The target is a putative host cell surface-exposed lipoprotein from Pseudomonadota, containing an Ltp-like helix-turn-helix region: MKILKLVMMITLFAATPTWAESLTGPQNNAVRSANLYLSMQGFSRSGLIQQLSSDFGDGYEVADATVAVDSLDIDWNKQAAKSAQQYLNMMGFSCQGLIEQLSSSAGDWYTESQATYGARQAGAC

The starting binder is a 115-residue nanobody (VHH): QLQLVESGGGLVQAGGSMRLSCAASRNFRIPSMGWHRQAPGKQRELVAKITYVQINYADSVKGRFTISRDNTKNTVYLQMNSLKVEDTAVYYCAALVNSSPLLYWGQGTQVTVSS

This is the structural model for those sequences.
């Protein structure tokens, strides 16, 4: 009795393994720092990267800070609303005054669209 | 816009102590604040900075100077102990505002340490 060996052709789908994108040691440290800042107050994308990477800030390499912040998939409109509410909890602002504070390079440096959204959400507009 | 108001400078004997204060003129949250100094004929140098994450000191002041902050008032302090004649300088408060690579500077306060 000859046993017919069935050649099972396993077609491997060429799906690459979907494993989490690996951050470097410095990038993981920058994520930890970013999360601490975000737990304390609202930040714009530009403001958070600058806080992490500036020599007078935390001194991460700009590229590492950028990768770290972008890995967090942050809703920047929600951040602008958080910053707007935090300002209004501390002092009064007119609609335009709060938008300028949120979008100014001397302030929080949200985009003007994000700053407008945040000021409206917080009730200044 | 943002103004930094320093106080606490003056004349002190070597081995003495002095505390500097710097308050932001607006009640904005400022994640990075600190102090630089400029002695006569020297470049301005970092003395101490404080962020939400870390504190850093110049090697020349480690163990003698302590930076602290009151985050609710955007006020930073510099406690200077065991002062030396070499600490004589104009001390400047500095702040990094979130999105600008440029530092905001106070007007400076003179610290003079006499032997």
């Amino acid at each position: 009795m000859k046993i017919l060996k069935l050649v099972m052709m396993i077609t491997l789908f060429a799906a690459t393994p979907t494993w989490a994108e690996s951050l470097t040691g410095p990038q993981n440290n920058a994520v930890r720092s970013a999360n601490l800042y975000l737990s304390m107050q609202g930040f714009s994308r530009s403001g958070l990267i600058q806080q992490l990477s500036s020599d007078f800030g935390d001194g991460y390499e700009v590229a590492d800070a950028t990768v770290a912040v972008d890995s967090l998939d942050i809703d920047w409109n929600k951040q602008a609303a958080k910053s707007a509410q935090q300002y209004l909890n501390m002092m009064g602002f007119s609609c335009q005054g709060l938008i300028e504070q949120l979008s100014s390079s001397a302030g929080d440096w949200y985009t003007e669209s994000q700053a407008t959204y945040g000021a409206r959400q917080a009730g200044a507009c | 816009q943002l103004q930094l108001v320093e106080s606490g400078g003056g004349l002190v004997q070597a081995g003495g102590s002095m505390r500097l204060s710097c308050a932001a003129s607006r009640n904005f949250r400022i994640p990075s604040m600190g102090w630089h100094r400029q002695a006569p004929g020297k470049q301005r140098e970092l003395v101490a900075k404080i962020t939400y994450v870390q504190i850093n000191y110049a090697d020349s002041v480690k163990g003698r100077f302590t930076i602290s902050r009151d985050n609710t008032k955007n006020t930073v302090y510099l406690q200077m102990n065991s002062l030396k004649v070499e600490d004589t300088a104009v001390y400047y408060c500095a702040a990094l505002v979130n999105s600008s690579p440029l530092l905001y500077w106070g007007q400076g306060t003179q610290v003079t340490v006499s032997s």

The site on the target combines helical residues, including Y37, M40, Q50, Q51, Y87 and M90, with loops at Q41–S44, D55–D58 and S105–W109. It offers a mix of aromatic rings, methionines, amides and acidic side chains. Residues are numbered sequentially along each chain, without an antibody numbering scheme. All structures and binding outcomes here are computer predictions, not measurements.

## Round 1: R29Q

R29Q, in the binder's CDR1, increases predicted affinity. The starting nanobody has no reliable placement on the target, while the mutant settles with Q29 just grazing target Q41. So light a contact suggests that the benefit comes from removing arginine's bulk or charge. This mutant becomes the parent sequence.

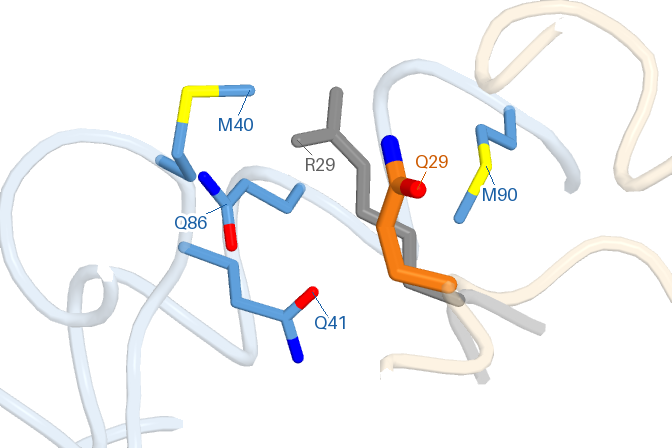
R29Q beside target M40, Q41, Q86 and M90, with the old side chain in gray, the new one in orange and target residues in blue. The close-ups each come from a single predicted structure, whose polar contacts are dashed; some don't hold up in repeat predictions, and the text doesn't count them.

## Round 2: S99R

With S99R in CDR3, predicted affinity stays about level. Serine hydrogen-bonds to the backbone of target S105 and G107 and rests against target W109. Arginine instead bonds through its own backbone to target Q50, and binder Y52 loses its packing against target Q41. The gains and losses may roughly cancel, and the parent sequence keeps S99.

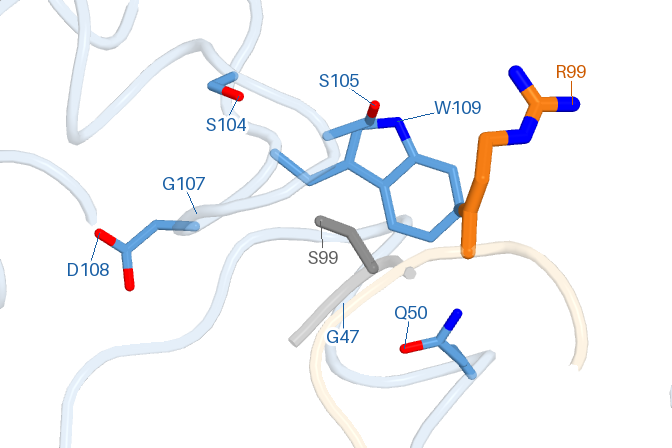
S99R with target Q50, S105, G107 and W109.

## Round 3: K49H

Predicted affinity decreases sharply with K49H in CDR2. The lysine lies against target F56 and hydrogen-bonds to the backbone on either side, at target D55 and G57. The histidine mutant has no dependable pose, perhaps because its shorter, mostly neutral side chain cannot replace those bonds.

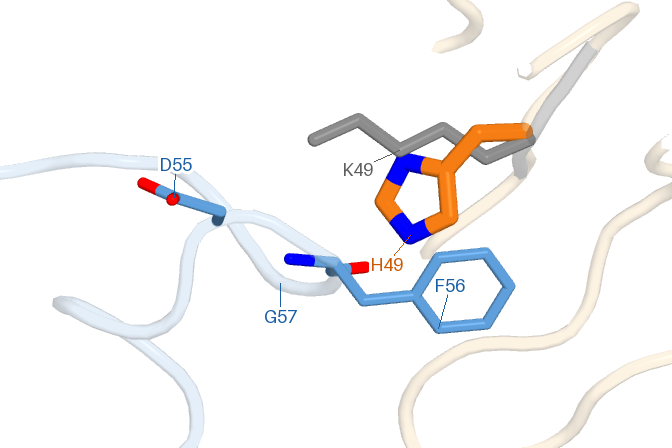
K49H laid onto the parent's pose, near target D55, F56 and G57.

## Round 4: Y52L+Q54G

The CDR2 pair Y52L+Q54G brings a large decrease in predicted affinity. In the parent, Y52 packs against target Y37, M40 and Q41 and hydrogen-bonds to that glutamine, while Q54 only brushes target G57 and D58. The double mutant cannot be placed with confidence. The missing ring, a more flexible loop or both could be responsible.

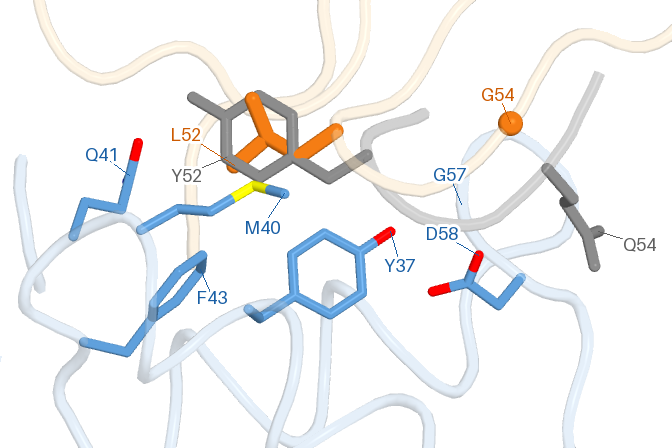
Y52L+Q54G among target Y37, M40, Q41, G57 and D58.

## Round 5: Q54K

Q54K, also in CDR2, decreases predicted affinity steeply. Glutamine's faint contact with target G57 and D58 does not explain why the lysine mutant loses its defined pose. Placing a positive charge near an aspartate is evidently no guarantee of a gain.

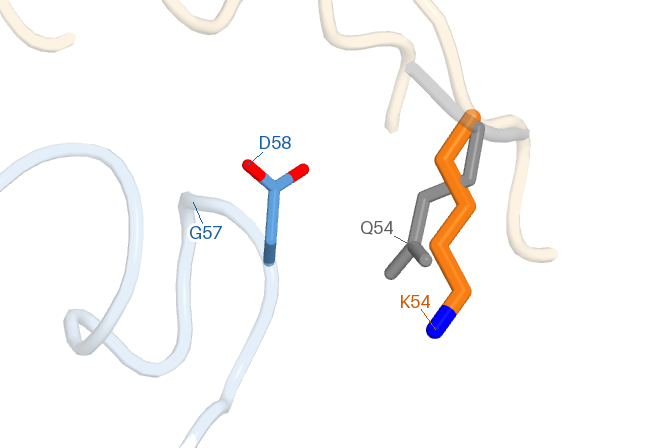
Q54K overlaid on the parent's pose, beside target G57 and D58.

## Round 6: N27Q+G34D

Combining N27Q+G34D in CDR1 greatly decreases predicted affinity. N27 leans on target M90 and G34 sits at the edge of target F56, whereas the mutant finds no clear position. An acidic side chain beside that phenyl ring is a plausible problem, but its effect cannot be separated from that of N27Q.

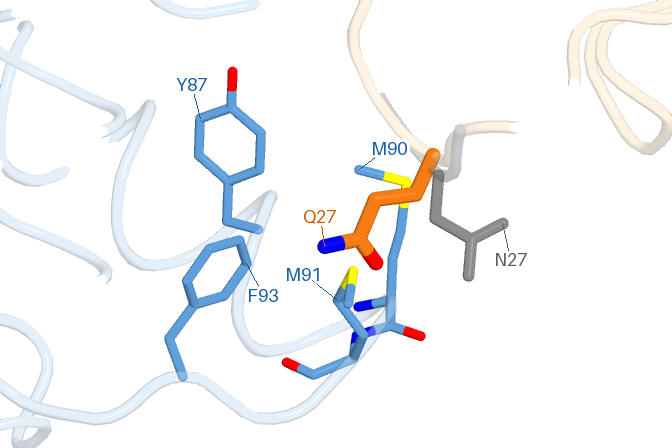
N27Q laid onto the parent's pose, with target Y87, M90, M91 and F93.

## Round 7: Q29A

Q29A leaves predicted affinity essentially unchanged. Alanine skims target Q41 much as glutamine does, though binder Y52 no longer packs against that residue. This supports the idea that CDR1 benefits more from losing R29 than from gaining an amide. Q29 stays in the parent sequence.

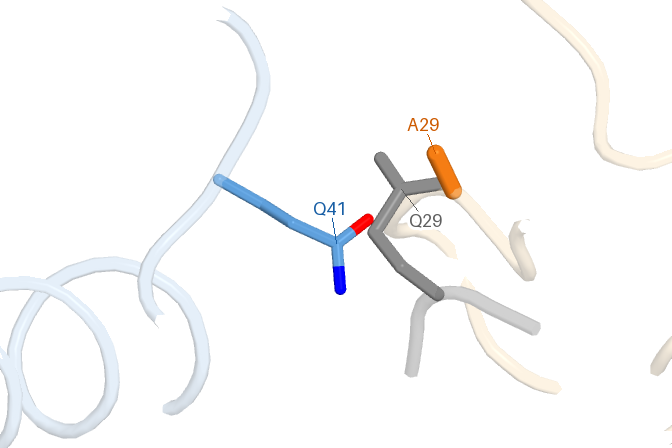
Q29A next to target Q41.

## Round 8: S32T

Predicted affinity decreases with S32T in CDR1. Serine hydrogen-bonds to target Q51 and the backbone of target F56, and also nestles against that phenylalanine. Threonine keeps the hydroxyl, yet the pose becomes uncertain, suggesting too little room for its extra methyl group.

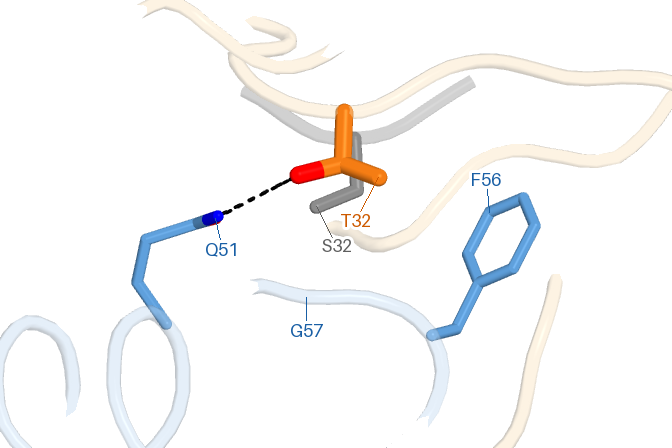
S32T with target Q51, F56 and G57.

## Round 9: N98G+L102F

The CDR3 pair N98G+L102F makes little difference to predicted affinity. N98 packs against and hydrogen-bonds to target D108, while glycine makes only glancing contact with target G47, Q50 and G107. Neither leucine nor phenylalanine at binder position 102 touches the target consistently. The asparagine's bond appears dispensable, and the parent sequence stays as it is.

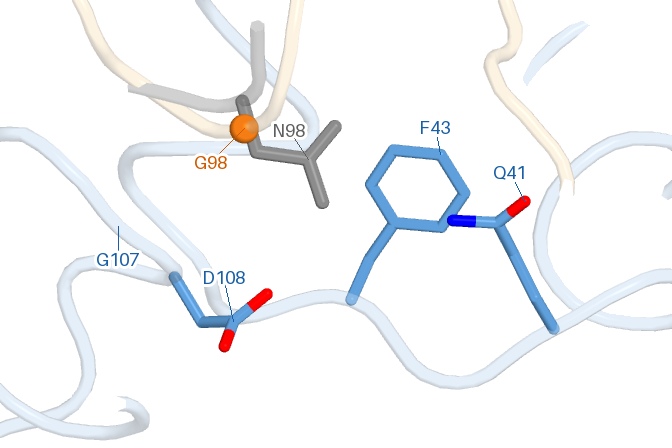
N98G near target Q41, F43, G107 and D108.

## Round 10: Y52K

Y52K in CDR2 causes a large decrease in predicted affinity. Tyrosine's fit against target Y37, M40 and Q41 gives way to an unresolved pose. A flexible, charged chain is probably a poor substitute for a broad ring on this uncharged patch.

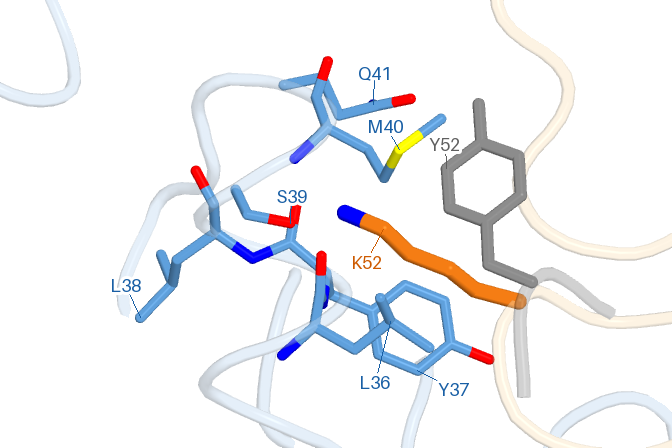
Y52K superimposed on the parent's pose, along target L36 through Q41.

## Round 11: K49L

With K49L in CDR2, predicted affinity decreases heavily, and no convincing pose remains. Leucine could in principle pack against target F56, but its side chain cannot bond to the backbone of target D55 and G57. Together with K49H, this suggests that the position needs lysine's reach and its terminal amino group.

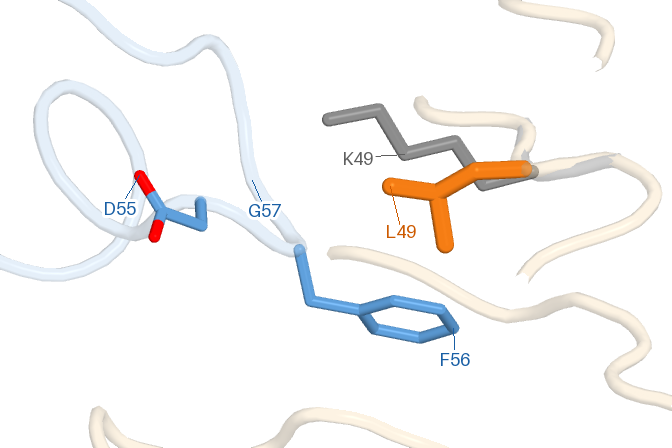
K49L laid onto the parent's pose, beside target D55, F56 and G57.

## Round 12: V53Y

V53Y in CDR2 strongly decreases predicted affinity. Valine tucks against target S33, Y37 and D58, while the tyrosine mutant lacks a reliable placement. The likely difficulty is size, since a space that suits a compact branched side chain may not admit a ring.

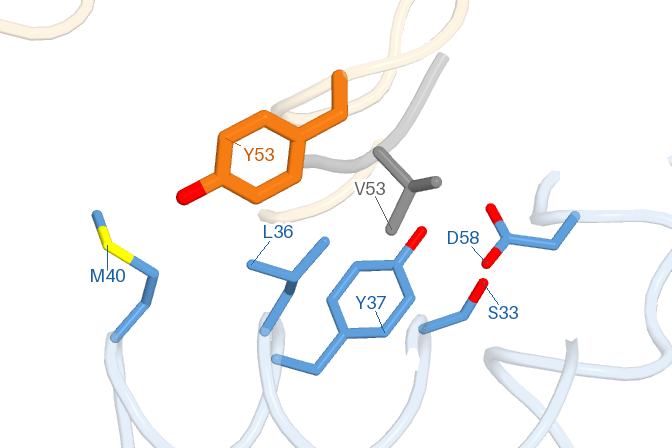
V53Y among target S33, L36, Y37, M40 and D58.

## Round 13: S32N

A decrease in predicted affinity follows S32N in CDR1. Asparagine can form hydrogen bonds, but the model finds no firm pose in which it takes over serine's links to target Q51 and F56. As with threonine, being polar seems not to compensate for being larger.

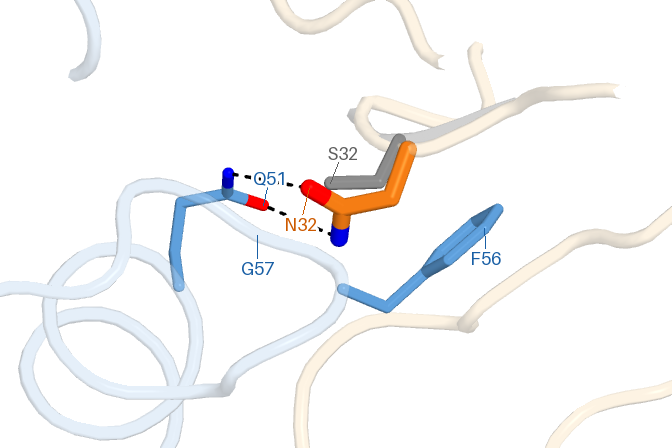
S32N beside target Q51, F56 and G57.

## Round 14: G34E+Y52M

G34E+Y52M, spanning CDR1 and CDR2, decreases predicted affinity by a wide margin and leaves the pose uncertain. Glutamate adds bulk and charge where glycine just reaches target F56. Methionine removes the ring and hydroxyl that meet target Y37, M40 and Q41. Either mutation could account for the loss.

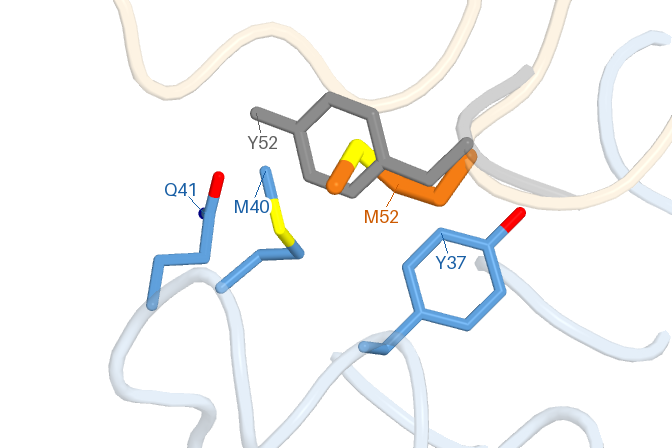
Y52M overlaid on the parent's pose, with target Y37, M40 and Q41.

## Round 15: N27I

Predicted affinity holds roughly steady with N27I in CDR1. Although more hydrophobic, isoleucine touches target M90 more lightly than asparagine does, and binder Y52 loses its packing on target Q41. The position seems tolerant of this swap, but the mutation is not carried forward.

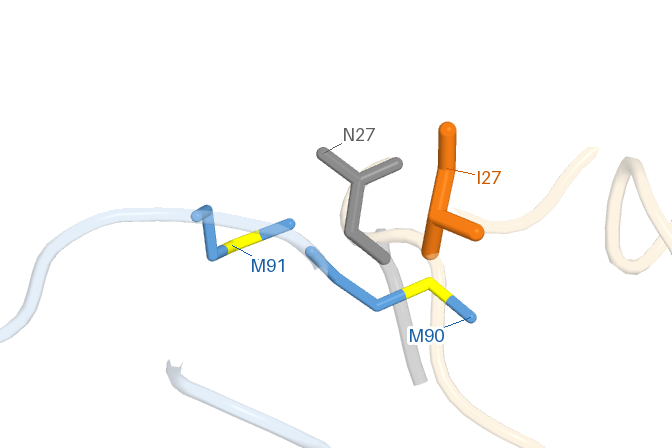
N27I near target M90 and M91.

## Round 16: Y52L

On its own, Y52L decreases predicted affinity. Leucine fails to support a clear pose, so hydrophobicity alone apparently cannot replace tyrosine's flat ring against target Y37 and M40 and its bond to target Q41. The decrease is smaller than with Y52L+Q54G, implying that Q54G adds a cost in that pair.

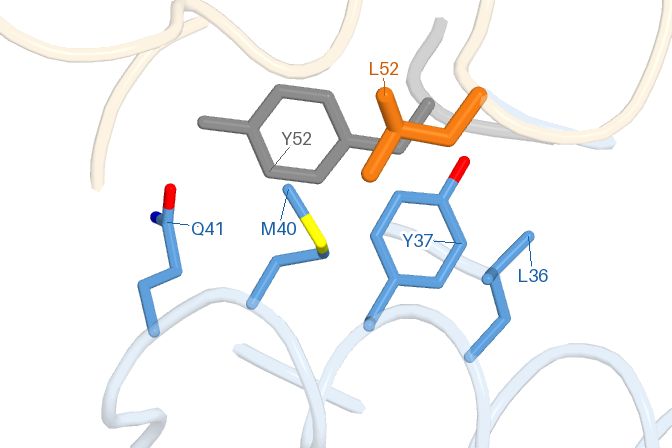
Y52L with target L36, Y37, M40 and Q41.

## Round 17: S100G+L103F

When CDR3 carries S100G+L103F, predicted affinity decreases. In the parent, S100 brushes target Q50 and S105, and L103 presses against target F56. The mutant has no settled placement. Glycine may loosen the loop or phenylalanine may crowd the target's ring, and this round cannot distinguish the two.

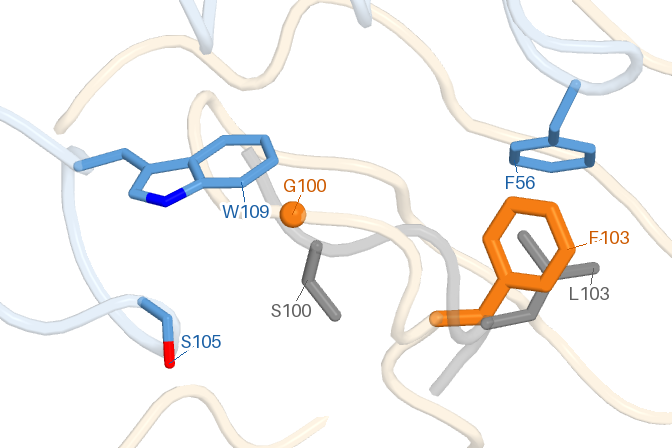
S100G+L103F near target F56, S105 and W109.

## Round 18: L96R+N98G

The CDR3 pair L96R+N98G produces a large increase in predicted affinity. Where L96 rests on target F56, arginine lies along target Q50 and Q51, hydrogen-bonding to the latter and to the backbone of target G47. Position 98 trades asparagine's bond to target D108 for a glycine backbone bond to target Q41. CDR1 also gains packing, with R26 and F28 against target M91 and Q29 against target Q86.

Arginine's length and hydrogen-bond donors plausibly suit this polar helix, while glycine may let the loop adjust. N98G brings no gain alongside L102F, but L96R is never tested alone, so the credit belongs to the pair. Both mutations join R29Q in the parent sequence.

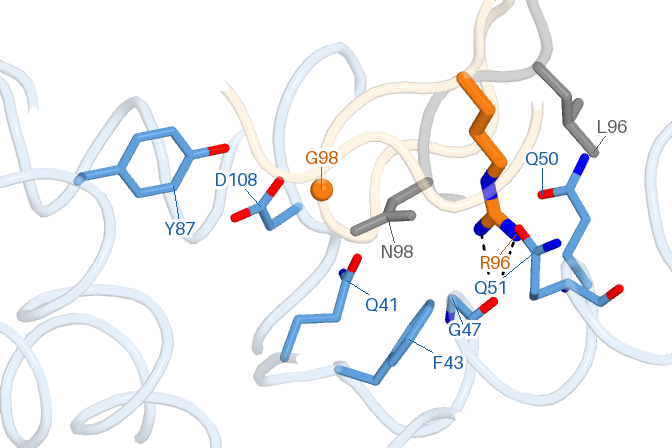
L96R+N98G among target Q41, G47, Q50, Q51 and D108.

## Round 19: S32R

On the new parent, S32R in CDR1 decreases predicted affinity sharply. Arginine keeps serine's packing and backbone bond at target F56 but loses the bond to target Q51. Packing also disappears between binder F28 and target Y87, binder Q29 and target Q86, and binder H36 and target F56.

New contacts from binder Y52 to target L36 and from binder S100's backbone to target D108 apparently do not compensate. Once again, a larger residue at position 32 seems to disturb a close fit, and the serine stays.

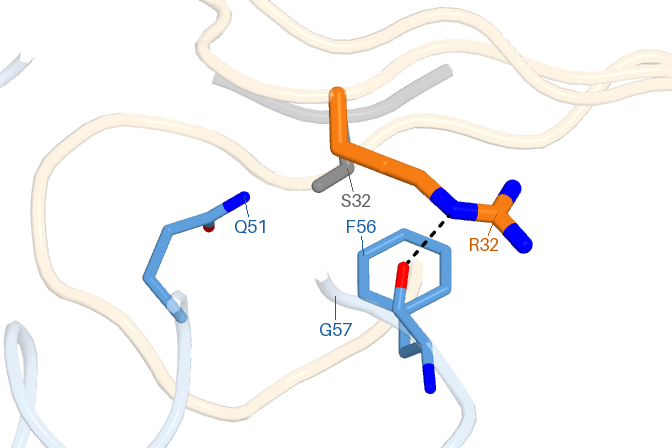
S32R next to target Q51, F56 and G57.

## What this target wants

The best design is R29Q+L96R+N98G: QLQLVESGGGLVQAGGSMRLSCAASRNFQIPSMGWHRQAPGKQRELVAKITYVQINYADSVKGRFTISRDNTKNTVYLQMNSLKVEDTAVYYCAARVGSSPLLYWGQGTQVTVSS

Its predicted affinity is far higher than that of the starting nanobody, and its modelled interface is moderately confident.

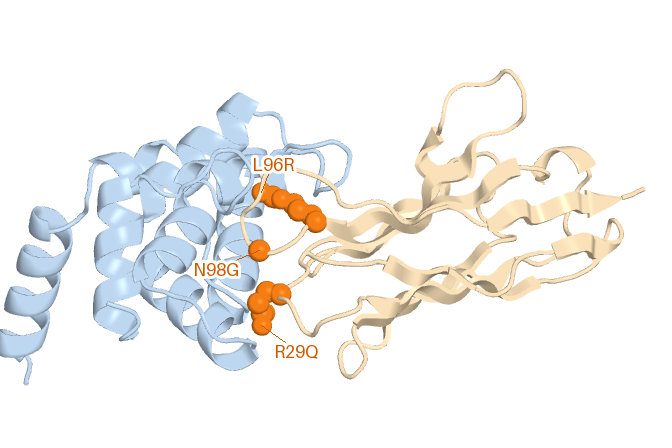
The final complex, with the target in pale blue, the binder in pale orange and the side chains changed by R29Q+L96R+N98G as orange spheres.

The predictions favor a binder that surrounds target F56, here with S32, K49, A94, L103 and the framework residues H36 and L46. Binder position 32 does best as a small serine bonding to target Q51, and position 49 as a lysine long enough to reach the target backbone around D55.

On the patch formed by target Y37, M40 and Q41, the preferred binder residues are an aromatic, hydrogen-bonding Y52 and a compact V53. Nearby, binder T51 bonds to target Y37 and D58, and a neutral Q54 bonds to the backbone of target D58.

In CDR3, the predictions favor a long, hydrogen-donating R96 together with G98, engaging target G47, Q50, Q51 and Q41. Binder residues 99 to 102 then run along the target's A106–W109 loop. In CDR1, F28 covers target Y87, M90 and M91, P31 fits against target Y37 and F43, and position 29 fares better as glutamine or alanine than as arginine.

The changes to avoid are larger side chains at binder position 32, a bulky ring at 53, shorter replacements for K49, nonaromatic replacements for Y52 and lysine at 54. Acidic residues at 34 and the S100G+L103F mutations also look unfavorable, though that evidence comes only from double mutants.